Fitting a nanobody to a Streptomyces anti-sigma factor antagonist

The target is an anti-sigma factor antagonist from an unclassified Streptomyces: MTSRPSAPKRLTTASRLIGQVTVLALTGAIDHDSVGHFAQGLAAIQGPAPKRIVVDFTQVTFMDSTGINVLVSTYRALQGSDGWIRVAGAAEGVLRVIQIVGVDTVIPCYSALEQALEA

The starting binder is a 125-residue nanobody: QVQLQESGGGLVQAGGSLRLSCAASGHTSSVFTYGWFRQAPGKEREFVGAINDVVGRTSYADSVKDRFTISRDNAKNTVYLEMNNLKPEDTAVYYCAANEEFYLSAPSPEQYSYWGQGTQVTVSS

Folding the sequences together gives this model.
Amino acid sequence: MTSRPSAPKRLTTASRLIGQVTVLALTGAIDHDSVGHFAQGLAAIQGPAPKRIVVDFTQVTFMDSTGINVLVSTYRALQGSDGWIRVAGAAEGVLRVIQIVGVDTVIPCYSALEQALEA
Amino acid sequence: QVQLQESGGGLVQAGGSLRLSCAASGHTSSVFTYGWFRQAPGKEREFVGAINDVVGRTSYADSVKDRFTISRDNAKNTVYLEMNNLKPEDTAVYYCAANEEFYLSAPSPEQYSYWGQGTQVTVSS
Repeated sequence: MTSRPSAPKRLTTASRLIGQVTVLALTGAIDHDSVGHFAQGLAAIQGPAPKRIVVDFTQVTFMDSTGINVLVSTYRALQGSDGWIRVAGAAEGVLRVIQIVGVDTVIPCYSALEQALEA
Repeated sequence: QVQLQESGGGLVQAGGSLRLSCAASGHTSSVFTYGWFRQAPGKEREFVGAINDVVGRTSYADSVKDRFTISRDNAKNTVYLEMNNLKPEDTAVYYCAANEEFYLSAPSPEQYSYWGQGTQVTVSS
């Protein structure tokens, strides 16, 4: 909420470190116009190695296949380490996009942030 | 940059089986999908099937569904095409292909950036 100092963008990101896990919170829609902000948010993560990332989707209103590309690319980048990426709080429509392509079989999805952090 | 090399082609009698291999090298961690295509003499290159290299899901052209199986050996960085119950109509040069962009469906040759040299499969009647 406190991370919007300028005119609203279609997608905003905010990150914080909770223990050894970086939480990237997304607000808005993920599509071809905004997906660069999602990718930049992930690329900017400075947390401890190996990187452990929860992407908090609770404020995400929509996601198309461009967002899938970013999730998968991040997953692949972390496979060379003991890092991981997890999704938390995706609404039914967004979760369906992830499930239709089978990405949830390699990127675990949790209904709540707390569950993703404790898993 | 990804390099692809097919092998395993040859002559087989109708009803027989054959396994093609596609060895991938280079920057293979960037690949989302491996595809198999084939081209018979005088015909356009046609989609055979594909495997998503992230989740392992496969798709197939209707003409080969239930006869062909695509699988992946991550340790050898190799994709396989198992062909069973082969028919003379399956005679073609078979090509392995790879892409670095995510598509929900990748049946079109234009969706693939990297191609192998091809391996001949001939099915005698």

The site is mostly helical, spanning target residues I68 to A77 and I100 to V106, with G102 in a loop. Initially, the binder's CDR1 and CDR2 loops hold target R76, while binder F32, V54, V55 and F102 (in CDR3) rest on largely nonpolar surface. Numbering is sequential along each chain, not by an antibody scheme. All structures and effects on binding here come from computation, not experiment. Each trial modifies the incumbent, the best design so far, and is compared with it.

Trial 1 makes S29N/F32L in CDR1, and the modelled interface improves. N29 gives up serine's backbone hydrogen bond to target R76, and the smaller L32 keeps target V72 but leaves N69. Binder D53 and R57 also lose hydrogen bonds, and framework R72 nears the like-charged target R76. However, binder F102 trades target S65 for V72 and V103, so better nonpolar packing may outweigh these costs. Both replacements carry forward.

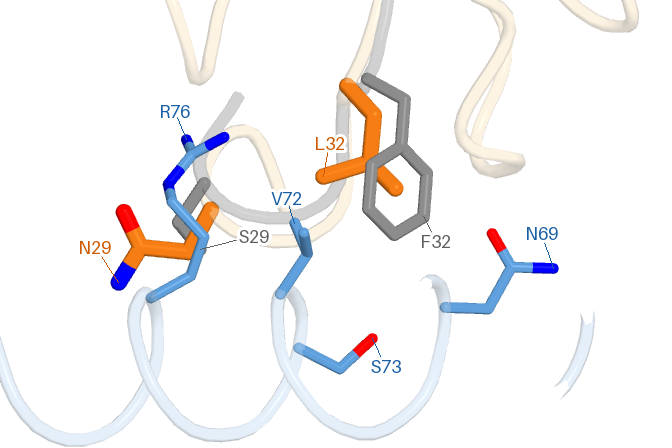
F32L and S29N near target N69, V72 and R76, with old side chains gray, new ones orange and target residues blue. Dashes in these pictures mark polar contacts in a single prediction; the text counts only contacts that most of the models share.

Trial 2, D53E/V55T in CDR2, ranks far lower, with no reliable pose. In the incumbent, D53 forms a salt bridge with target R76, and V55 lies against target G102 and V103. Glutamate's extra length may misplace the charge, or threonine's hydroxyl may suit that nonpolar patch poorly.

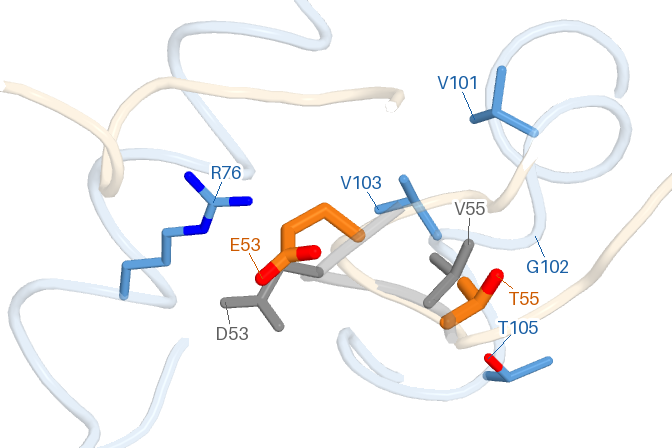
V55T and D53E near target R76, G102 and V103.

Trial 3 tries D53E/L104Y, and predicted affinity is much lower. The model cannot place this binder confidently either. Tyrosine might crowd target V101, where the CDR3 leucine sat. The recurrence of D53E casts suspicion on it, though it is never tested alone.

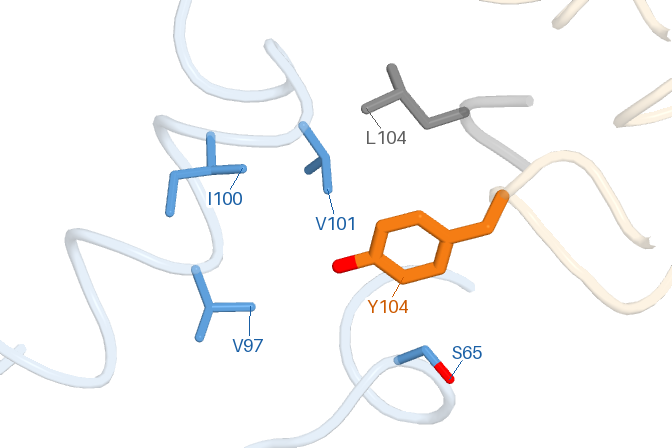
L104Y near target I100 and V101.

With V54I/F102L in trial 4, the modelled interface deteriorates sharply, leaving no trustworthy pose. Binder V54 had touched target V72, while F102 covered target I68, N69, V72, V101 and V103. Leucine may be too small to span that surface, although the bulkier I54 could also interfere.

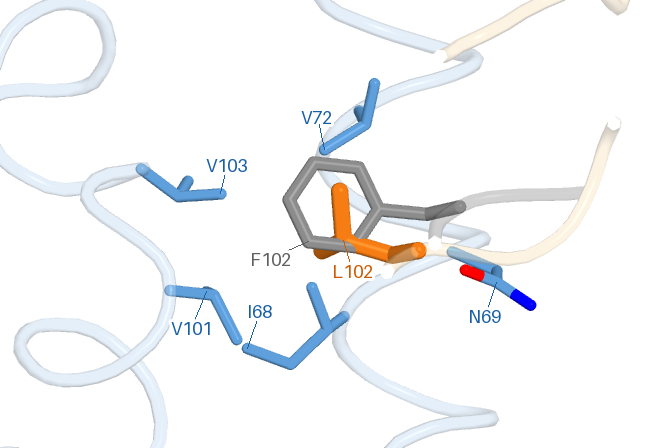
F102L amid target I68, N69, V72, V101 and V103.

Trial 5, L32F/F102T, is predicted to impair binding severely, and its placement is uncertain. Phenylalanine at 32 was compatible with the starting pose, so the likelier culprit is small, polar threonine replacing the ring over the target's hydrophobic patch.

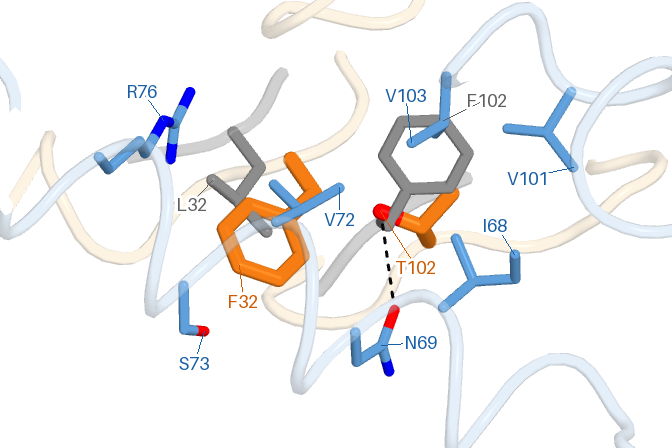
F102T and L32F near target I68, V72, R76 and V101.

Trial 6 introduces L32Y/L104F and ranks lower. Y32 adds target R76 to its V72 contact, F104 adds target I100 to V101, and binder V54 reaches target Y75. Even the like-charge approach to R76 disappears. These apparently helpful changes do not explain the result.

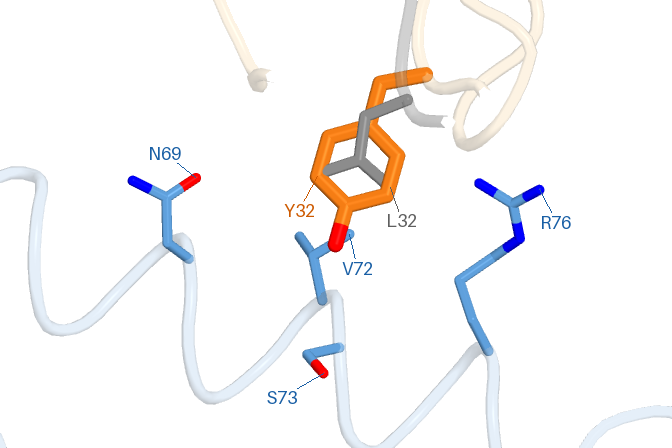
L32Y near target N69, V72 and R76.

For F102I/L104T in trial 7, predicted affinity falls steeply and no convincing pose emerges. Both replacements shrink CDR3 side chains that lay on target V101, plausibly leaving too little nonpolar surface to seat the loop.

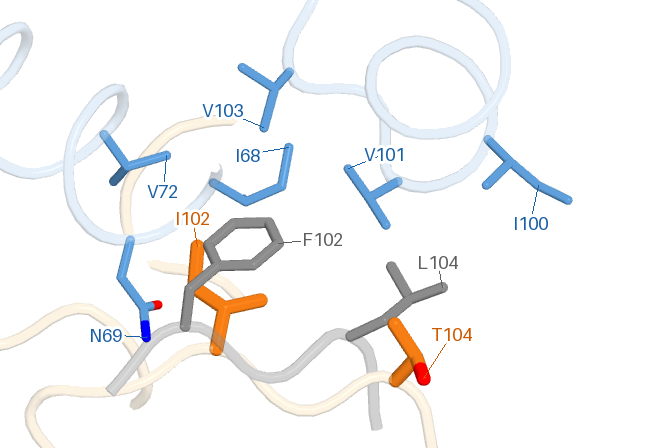
F102I and L104T near target I68, V72 and V101, with the variant laid onto the earlier design's pose.

Trial 8, V55I/F102Y, is predicted to improve binding. Y102 retains the ring's hydrophobic contacts and the backbone hydrogen bond to target N69, and adds a hydrogen bond to the backbone of target V101. The longer I55 exchanges target V103 for V106, and binder V54 gains target Y75. Tyrosine's combination of packing and polar anchoring is an attractive explanation, but I55 may contribute. This becomes the incumbent.

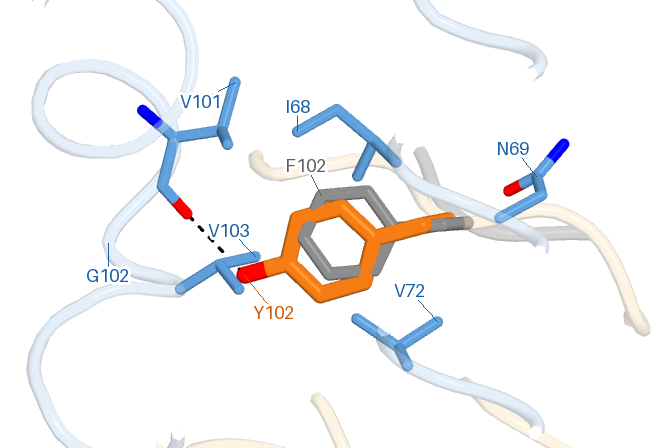
F102Y amid target I68, N69, V72, V101 and V103.

Trial 9 makes E100V/Y103S in CDR3 and ranks higher. Neither position touches the target consistently, before or after, so contacts offer no explanation. An effect on loop shape is conceivable. Both replacements stay.

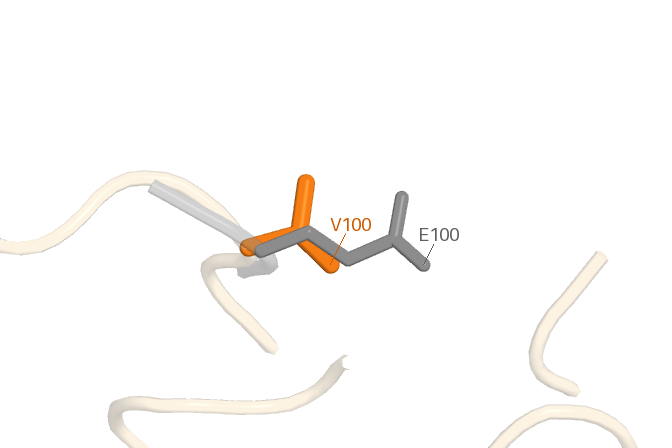
E100V, with no target residue close enough to be drawn.

In trial 10, I55M/E101D, the modelled interface deteriorates greatly and the pose becomes unreliable. Binder I55 had rested on target V106, and binder E101 had hydrogen-bonded to target N69. Flexible methionine may fit less snugly, or the shorter aspartate may position its charge badly.

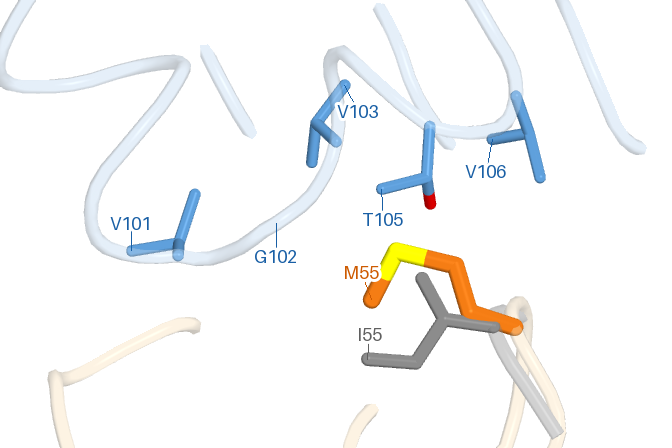
I55M near target G102, V103 and V106.

Trial 11 brings V31I/E101N, and predicted affinity is higher. I31 preserves the backbone hydrogen bond to target R76, while N101 only grazes target N69. The hydrogen bond from E101 thus appears dispensable, so its loss alone is unlikely to explain trial 10. No new contact accounts for the gain, and the pair joins the incumbent.

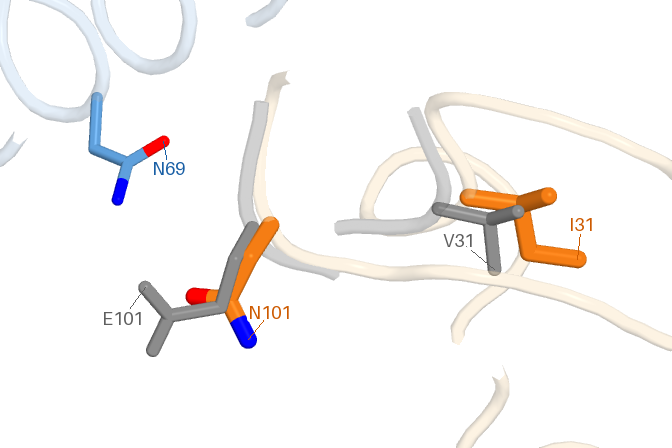
V31I and E101N, with target N69.

Trial 12, N29D/L104I, ranks lower. Despite its negative charge, D29 merely brushes target R76, much as asparagine did. I104 still meets target V101, and binder I55 picks up target G102. The contacts leave the decline unexplained.

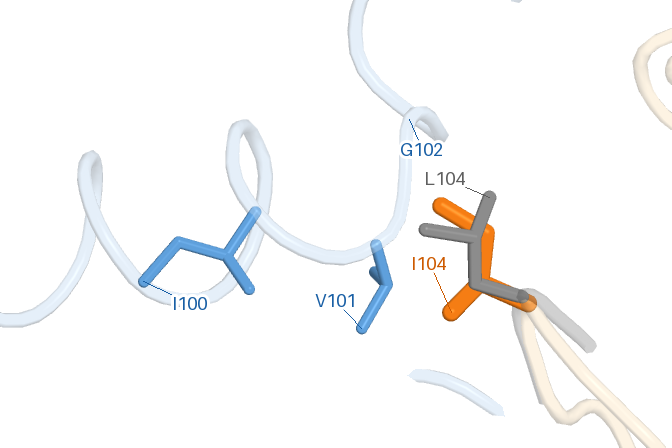
L104I near target I100, V101 and G102.

L32I/Y102K, in trial 13, is predicted to weaken binding drastically, with no dependable pose. Lysine removes the ring and brings a charge to a hydrophobic patch, probably a costly exchange. Isoleucine might also disturb the packing of binder L32, which by now touches target V72 and R76.

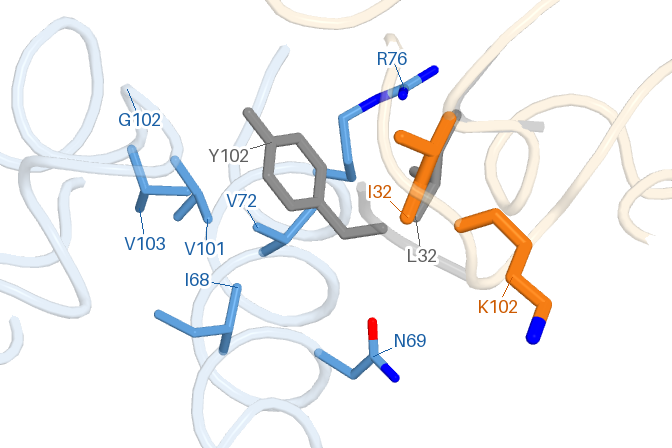
Y102K and L32I near target V72, R76 and V101, with the variant laid onto the earlier design's pose.

Trial 14 tests Y102H/L104E and ranks far lower, again without a credible pose. Histidine is smaller and more polar than tyrosine, and glutamate replaces a leucine that lay on target V101. Either could undermine the hydrophobic contact.

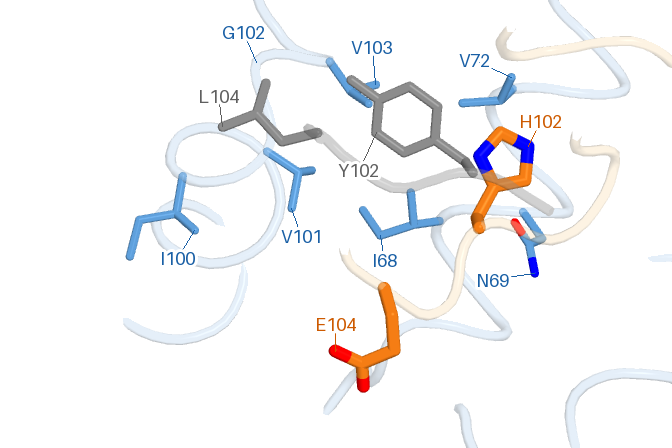
Y102H and L104E near target I68, V72 and V101, with the variant laid onto the earlier design's pose.

With N101G/Y102F in trial 15, predicted affinity is much lower, although the binder still docks. F102 keeps the packing but lacks tyrosine's hydrogen bond to the target V101 backbone. G101, like asparagine, scarcely touches target N69 and may loosen CDR3. Phenylalanine served in earlier incumbents, and the two effects cannot be separated.

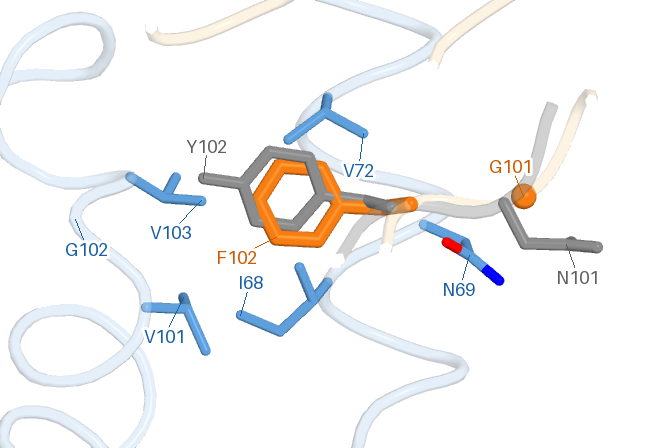
Y102F and N101G near target I68, N69, V72 and V101.

The best design is the incumbent from trial 11, which carries S29N/V31I/F32L/V55I/E100V/E101N/F102Y/Y103S and ranks far higher than the start, with a confidently modelled interface: QVQLQESGGGLVQAGGSLRLSCAASGHTNSILTYGWFRQAPGKEREFVGAINDVIGRTSYADSVKDRFTISRDNAKNTVYLEMNNLKPEDTAVYYCAANVNYSLSAPSPEQYSYWGQGTQVTVSS

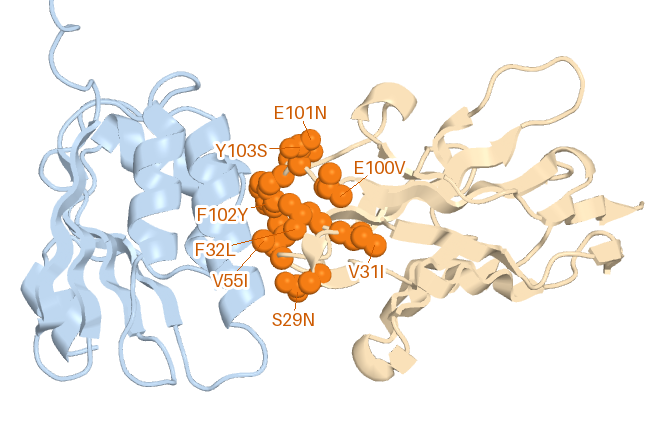
The whole final complex, with the target pale blue, the binder pale orange and side chains that differ from the start as orange spheres.

The predictions favor a large aromatic ring at binder position 102, preferably tyrosine, covering target I68, V72, V101 and V103 and hydrogen-bonding to the V101 backbone. Around it they favor aliphatic side chains: binder L32 and V54 on target V72, I55 on target V106, and L104 on target V101. Target R76 is best served by a salt bridge from binder D53 and a hydrogen bond from the backbone at binder position 31.

The models disfavor variants with smaller or charged residues at binder position 102, glutamate at 53, polar residues at 55 or 104, or extra aromatic bulk at 32 and 104. Because every trial pairs its replacements, these preferences for individual positions remain inferences.